A methionine, with its flexible, sulfur-bearing side chain, lay among the helical residues of this site, near several leucines and a few polar groups. The target was a YCII-related domain-containing protein from Sordariomycetes, and the binder was a 64-residue minibinder that faced it with two helices. All structures and outcomes here were computed, and none came from an experiment.

Target sequence: MPGQNDFLVQIPDQENALQKRMANIGAHLAHNKPLLEQGTLILSGPTLTRHPDTPAEGLSITGSVLILRTGTEEEVRRMLAKDPLAKVGVWNMDRVTVTPYRCGLWRPY

Starting binder: SKKEREAKEIISAIQDLEGFIASLEKEGKEKGGKPSPIDQRFIQEAQNYIIIAKKKLIRVLNSN

In silico complex, binder last:
């Protein structure tokens, strides 16, 4: 079937992006919910400078990692460009890496 | 002031996330109970961002 290729995506945030990320993360979650339900988005989450010592410390976010299941890298890049975090300039789109990937072992929903 | 505007933006972000969580909880209730497993994960992610936003808000409010 078309769209059965996995891609590992790594996207650093722009400098000083945290407030803009916070302001737009609700839209980002809403945008990605149908993609996860459809199986296009396999996983997504922020990258960190370090793991927190306590939950109250929060997360020191540096960017995002996603795994997308679609047909081509060009389709991946088009999908990323539609994300609210790309549109508002949270993600540094000039430094996106897209790597062909195979989801071999993971725990499904 | 810039401080007040920054704090209002953070509060608005928290309110948006709380609304997102509430909408998913409402969908679960209408379907007879709890949010779906996928929606439970989205709720958790939104709650994680609320923690970040509250920490930032405290810093902004305490900057005087």
């Amino acid at each position: 079937m078309p769209g059965q290729n996995d891609f590992l995506v790594q996207i650093p945030d722009q400098e000083n992006a945290l407030q803009k990320r916070m302001a737009n993360i609700g839209a980002h979650l809403a945008h990605n919910k149908p993609l996860l339900e459809q199986g296009t988005l396999i996983l997504s989450g922020p990258t960190l400078t370090r793991h927190p010592d306590t939950p109250a410390e929060g997360l020191s976010i540096t960017g995002s990692v996603l795994i997308l299941r679609t047909g081509t890298e060009e389709e991946v890049r088009r999908m990323l460009a539609k994300d609210p975090l790309a549109k508002v300039g949270v993600w540094n789109m000039d430094r996106v890496t897209v790597t062909p990937y195979r989801c071999g072992l993971w725990r499904p929903y | 002031s810039k401080k007040e505007r920054e704090a209002k933006e953070i509060i608005s972000a928290i309110q948006d996330l709380e609304g997102f969580i509430a909408s998913l909880e409402k969908e679960g209730k209408e379907k007879g109970g709890k949010p779906s497993p996928i929606d439970q994960r989205f709720i958790q992610e939104a709650q994680n961002y609320i923690i970040i936003a509250k920490k930032k808000l405290i810093r902004v409010l305490n900057s005087n």

## Candidate 1: positions 20 and 49

F to Y at position 20 and Y to I at position 49 were predicted to make a worse binder. Y20 lay against the target's L29 as phenylalanine had. Y49 had hydrogen-bonded to the target's R21 and touched I25 and I61, whereas the shorter I49 met only M22 and I25. Lost reach was a plausible cause, though the added hydroxyl at position 20 could have contributed.

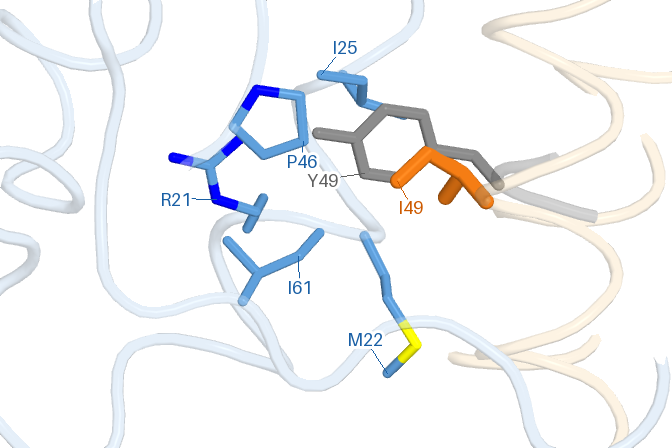
Y to I at position 49 beside target R21, M22, I25 and I61, with the old side chain gray, the new one orange and the target's residues blue. Each close-up shows one of several predicted models, with close polar atoms joined by dashes; the text follows the consensus of the predictions, so the two can differ.

## Candidate 2: positions 6 and 38

Following E to K at position 6 and I to E at position 38, the binder was expected to bind more weakly. K6 gained a backbone hydrogen bond with the target's Q19. Position 38 left the target's Y109 for L36 and brought a negative charge close to E37, a repulsion that may have outweighed the new bond.

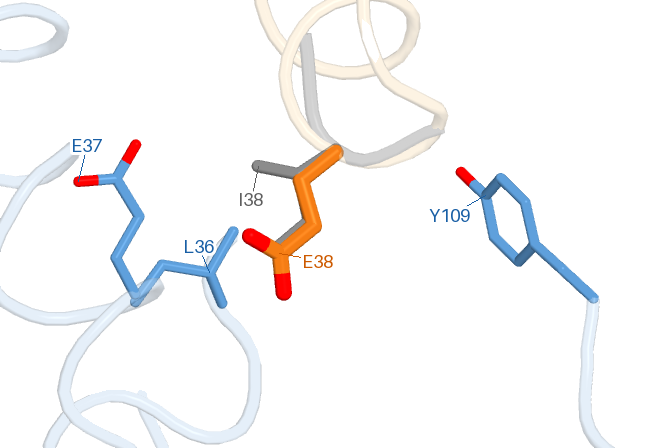
I to E at position 38, with target L36, E37 and Y109.

## Candidate 3: positions 45 and 55

In silico, E to D at position 45 with K to R at position 55 lowered affinity. Aspartate, one methylene shorter, scarcely reached the target's L29. R55 bonded to the target's backbone at A56, where lysine had used E57. The binder's I38, Y49 and I52 also lost contacts, suggesting a looser fit overall.

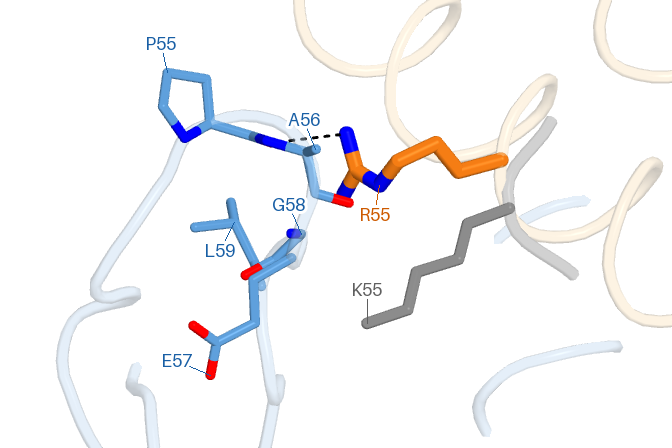
K to R at position 55, with the target stretch from P55 to L59.

## Candidate 4: positions 41 and 56

The modeled complex suggested that R to L at position 41 and K to M at position 56 tightened binding. L41 kept arginine's contact with the target's Y109. K56 had rested on the target's M22, and M56 spread across L18 and Q19 as well, while the binder's I52 let go of L18. An uncharged chain probably suited this largely nonpolar patch, although neither swap was tried alone. Both were carried forward.

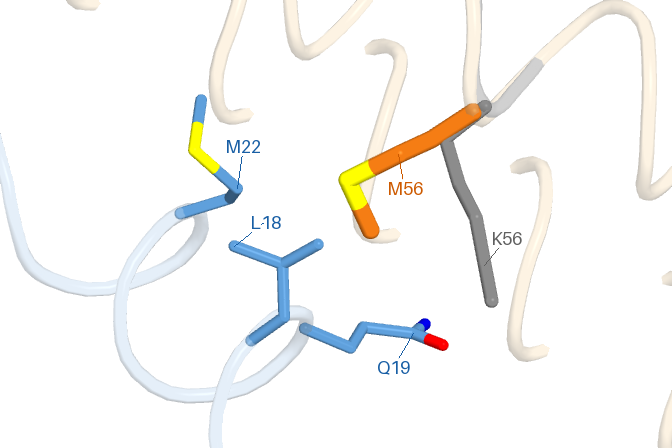
K to M at position 56, with target L18, Q19 and M22.

## Candidate 5: positions 42, 46 and 55

With F to A at position 42, A to L at position 46 and K to H at position 55, predicted affinity fell far below that of the best design so far. The F42 ring had covered the target's L29, N32, K33 and L36, but alanine only grazed L29. L46 reached L29 while the binder's F20 slipped off it, and H55 lost lysine's backbone hydrogen bond. Removing the broadly packed ring was the likeliest of several causes.

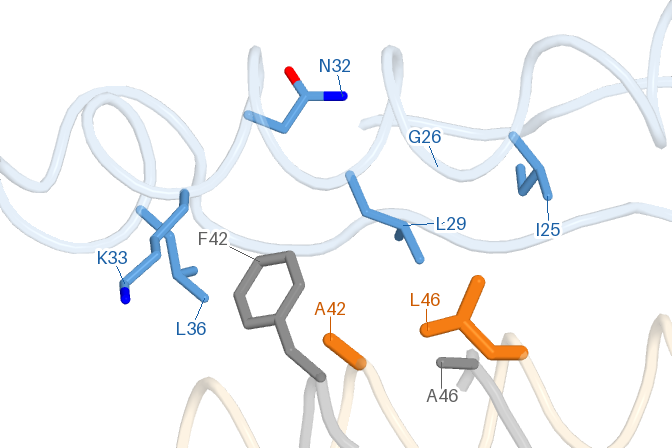
F to A at position 42 and A to L at position 46, with target L29, N32, K33 and L36.

## Candidate 6: positions 9, 55 and 56

The mutant combining E to T at position 9, K to Y at position 55 and M to F at position 56 was classed by computation as strongly affinity-reducing. T9 still touched the target's A23 but lost the hydrogen bond to Q19. Y55 traded a bond to the target's E57 backbone for packing on P55 and A56, and F56 kept methionine's partners. The missing bonds may have mattered, but the contacts did not fully explain so large a drop.

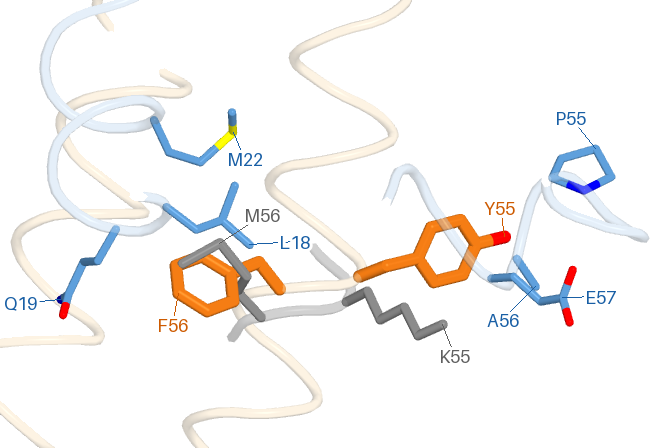
M to F at position 56 and K to Y at position 55, with target L18, Q19, M22, P55, A56 and E57.

## Candidate 7: positions 45 and 55

For E to S at position 45 and K to Y at position 55, the computed verdict was far worse. E45 had lain against the target's L29, and K55 had bonded to the backbone of E57. The candidate could not be placed reliably on the target, so its new contacts were unknown and the cause stayed open.

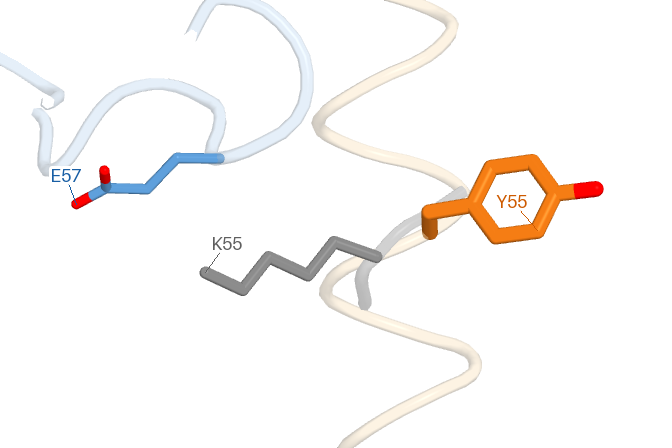
K to Y at position 55 near target E57, with the candidate laid onto the earlier design's pose.

## Candidate 8: positions 9 and 45

After E to D at both positions 9 and 45, predicted binding was weaker. D9 lost the hydrogen bond to the target's Q19 and the contact with A23, while D45 only brushed L29. Because both swaps preserved charge, the result pointed to side-chain length at one or both positions.

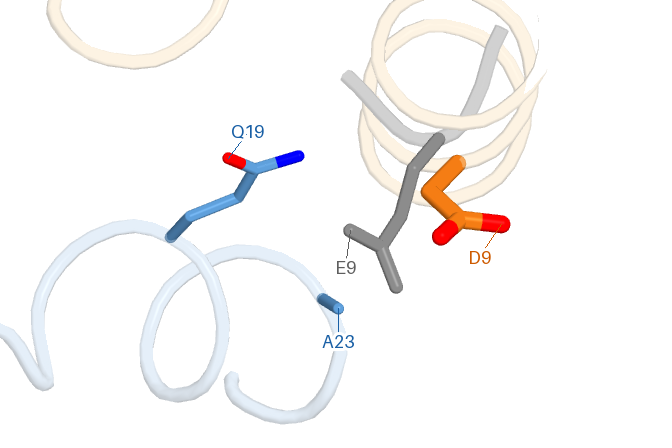
E to D at position 9, with target Q19 and A23.

## Candidate 9: positions 24 and 51

In silico, L to F at position 24 with I to V at position 51 reduced affinity. F24 met the target's K33 just as leucine had, finding no new partner for its extra bulk. I51 had touched the target's A56, which the smaller valine no longer reached consistently. That small loss of packing may have accounted for the decline.

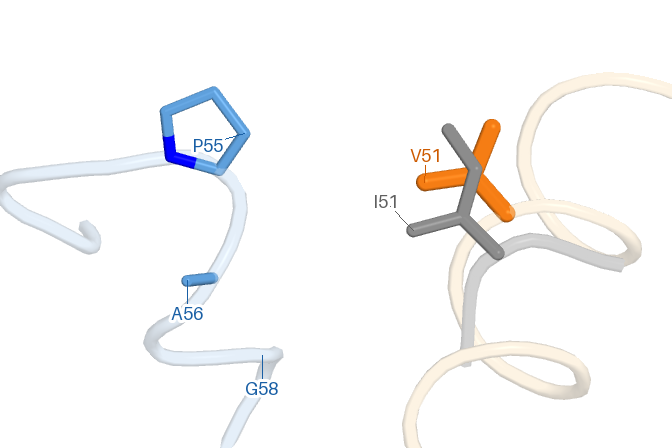
I to V at position 51, with target P55, A56 and G58.

## Candidate 10: positions 39 and 56

The model suggested that D to S at position 39 and M to Q at position 56 strengthened binding. D39 had formed a salt bridge with the target's K33 but also sat near the like-charged E37. Serine gave up the attraction and the repulsion together. Q56 kept the packing on the target's L18 and M22 and hydrogen-bonded to Q19, and the binder's I10 and A13 gained contacts nearby. Relief of repulsion, the new bond or both could have helped, and this became the best design so far.

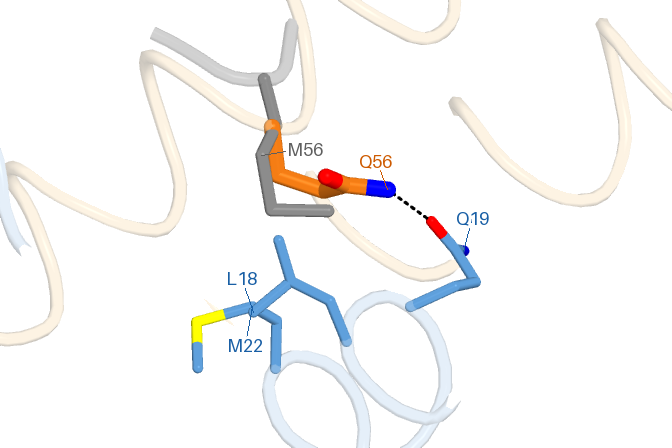
M to Q at position 56, with target L18, Q19 and M22.

## Candidate 11: positions 37, 38 and 45

The binder was modified by P to D at position 37, I to A at position 38 and E to Q at position 45, and its predicted affinity fell sharply. Neither residue at position 37 made lasting contact, and position 45 only skimmed the target's L29 before and after. The clearest loss was at position 38, where isoleucine had rested on the target's L36 and E37 and alanine hardly reached them. Replacing proline might also have altered the binder's second helix.

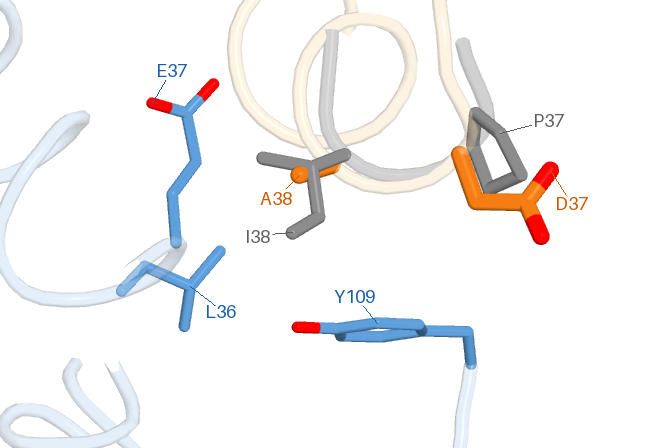
I to A at position 38 and P to D at position 37, with target L36, E37 and Y109.

## Candidate 12: positions 38 and 56

I to M at position 38 with Q to H at position 56 was classed by computation as roughly affinity-neutral. M38 covered the target's L36 and E37 as isoleucine had, and H56 reproduced glutamine's packing and its hydrogen bond to Q19. Each apparently did its predecessor's job, and neither was adopted.

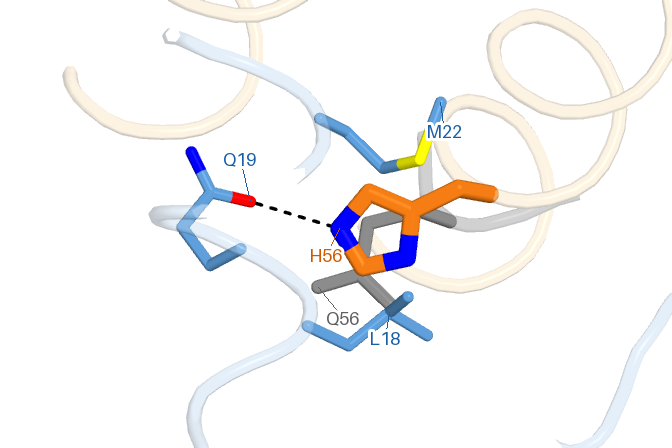
Q to H at position 56, with target L18, Q19 and M22.

## Candidate 13: positions 53, 55 and 56

A to L at position 53, K to F at position 55 and Q to M at position 56 were predicted to make a better binder. L53 packed against the target's M22, which alanine had barely reached. F55 shifted from lysine's partners, the target's A56 and E57, to P55 and A56, a nonpolar surface suited to a ring. M56 kept M22 but gave up L18 and Q19. Elsewhere, the binder's E45 settled on L29 and its R59 bonded to the A56 backbone, while I10 lost contacts.

Added nonpolar packing probably outweighed the lost hydrogen bond. Tyrosine had touched the same target pair in candidate 6, with different accompanying swaps, so a ring at position 55 was no guarantee of a gain. All three swaps were carried forward.

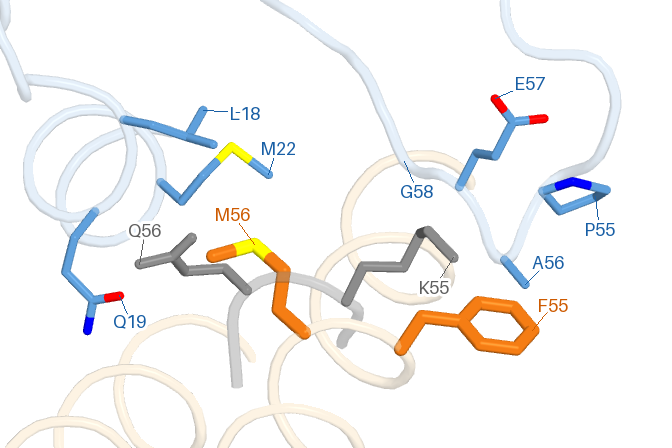
K to F at position 55 and Q to M at position 56, with target L18, Q19, M22, P55, A56 and E57.

## Candidate 14: positions 17 and 42

Following L to R at position 17 and F to L at position 42, the binder was expected to bind far more weakly. R17 bonded to the backbone of the target's M22 and kept I25, but lost G26 and put a charge against a nonpolar surface. L42 retained the target's L29, K33 and L36 but missed N32. The binder's E6 and A13 also lost packing, so either swap may have unsettled the fit.

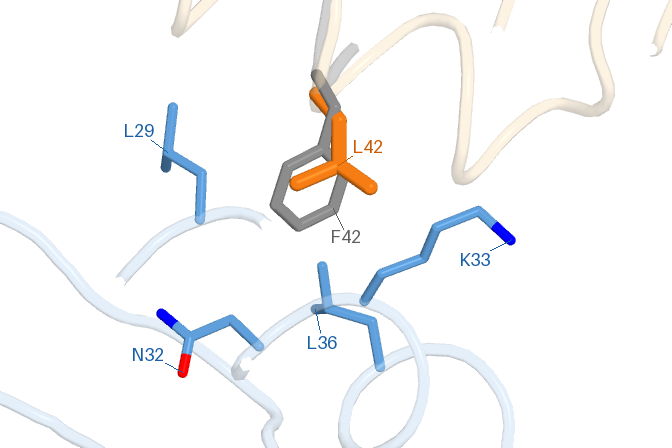
F to L at position 42, with target L29, N32, K33 and L36.

## Candidate 15: positions 6 and 59

In silico, E to W at position 6 with R to S at position 59 left affinity about unchanged. W6 still lay against the target's Q19, but the hydrogen bonds to it from binder positions 6 and 9 disappeared, as did R59's bond to the target's A56 backbone. These bonds were perhaps worth little, or tryptophan's bulk compensated. Neither swap was kept.

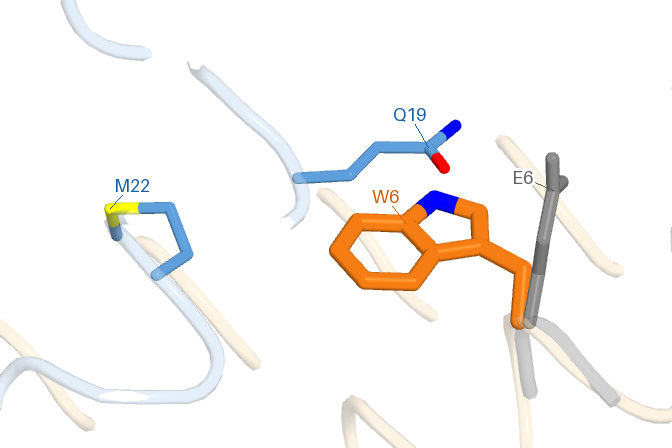
E to W at position 6, with target Q19 and M22.

## Candidate 16: positions 9 and 46

The modeling suggested that E to D at position 9 and A to Q at position 46 greatly loosened binding. E9 had engaged the target's Q19 and A23, and A46 had just grazed L29. No dependable pose emerged to explain the result. Shortening position 9 and enlarging position 46 had each accompanied an earlier loss, so both remained suspect.

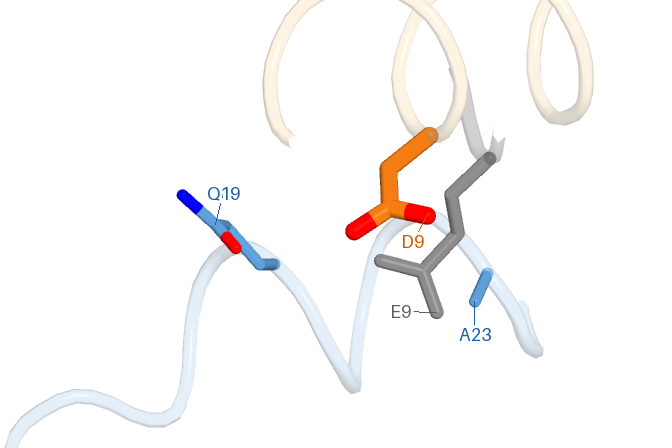
E to D at position 9, with target Q19 and A23.

## Candidate 17: positions 10 and 20

Through I to L at position 10 and F to T at position 20, predicted affinity held about steady. L10 made fuller contact with the target's Q19, while T20 lost the ring's packing on L29 and A30. The binder's M56 regained L18, and its L17 left I25. Either gains offset losses or the ring mattered less than its contacts implied. The swaps were not retained.

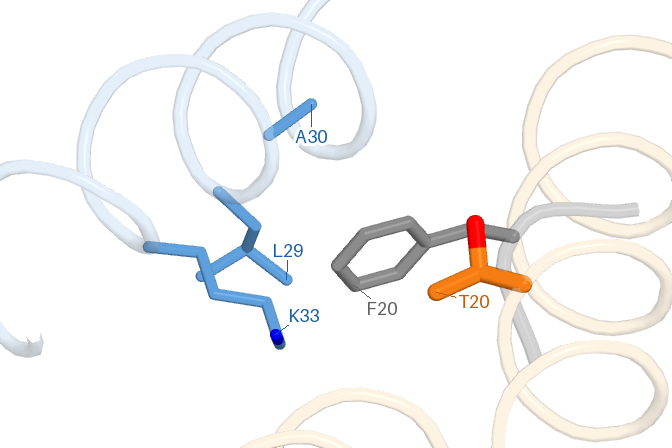
F to T at position 20, with target L29, A30 and K33.

## Candidate 18: positions 38 and 45

I to T at position 38 with E to Y at position 45 was classed by computation as strongly affinity-reducing. The smaller, more polar T38 kept the target's E37 but lost L36, and Y45 touched L29 as glutamate had. Weaker nonpolar packing at position 38 fitted the earlier results, though the contacts alone did not explain the size of the fall.

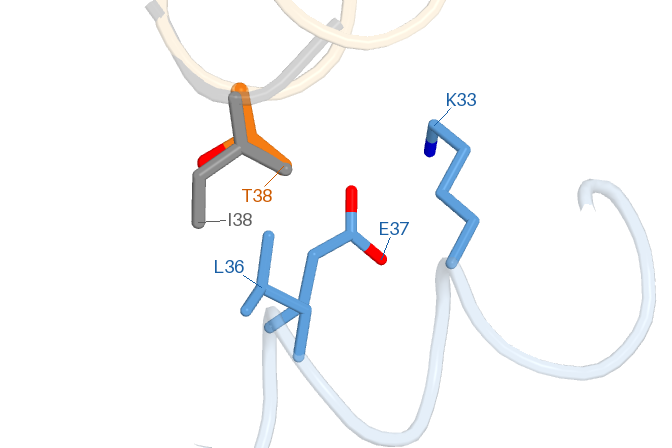
I to T at position 38, with target K33, L36 and E37.

## The resulting design and the target's preferences

Candidate 13 was the best design overall, with a confidently modeled interface and far stronger predicted binding than the start. It carried S39, L41, L53, F55 and M56.

Final binder: SKKEREAKEIISAIQDLEGFIASLEKEGKEKGGKPSPISQLFIQEAQNYIIILKFMLIRVLNSN

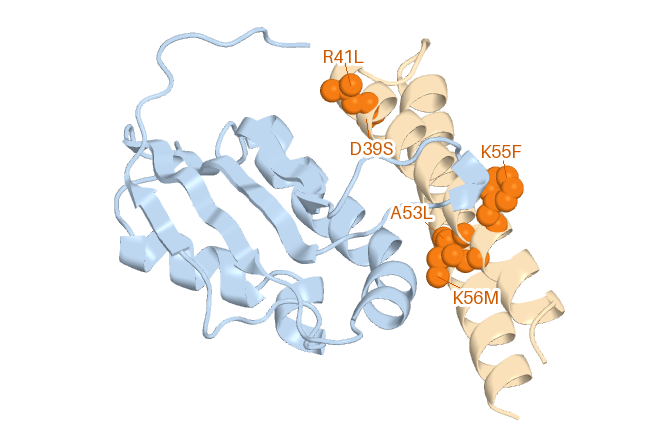
The whole final complex, with the target pale blue, the binder pale orange and side chains that differ from the start as orange spheres.

Because swaps always came in groups, the preferences for single positions were inferences. The predictions favored nonpolar cover for the target's M22, supplied by binder Y49, I52, L53 and M56, with F55 against the target's P55 and A56. Position 56 also accommodated glutamine or histidine, which could bond to the target's Q19.

Farther along the site, the predictions favored the F42 ring across the target's L29, N32, K33 and L36, a sizable nonpolar residue such as isoleucine or methionine at binder position 38, and leucine at position 17 against the target's I25 and G26. They also favored full-length glutamates at positions 9 and 45, since every candidate replacing either fared worse. Positions 6, 10, 20 and 59 appeared more tolerant.

The predictions weighed against acidic residues near the target's E37, smaller side chains at binder positions 38, 42, 49 and 51, larger ones at position 46, and a charge at position 17. On the whole, they rewarded well-fitted nonpolar packing more consistently than added hydrogen bonds.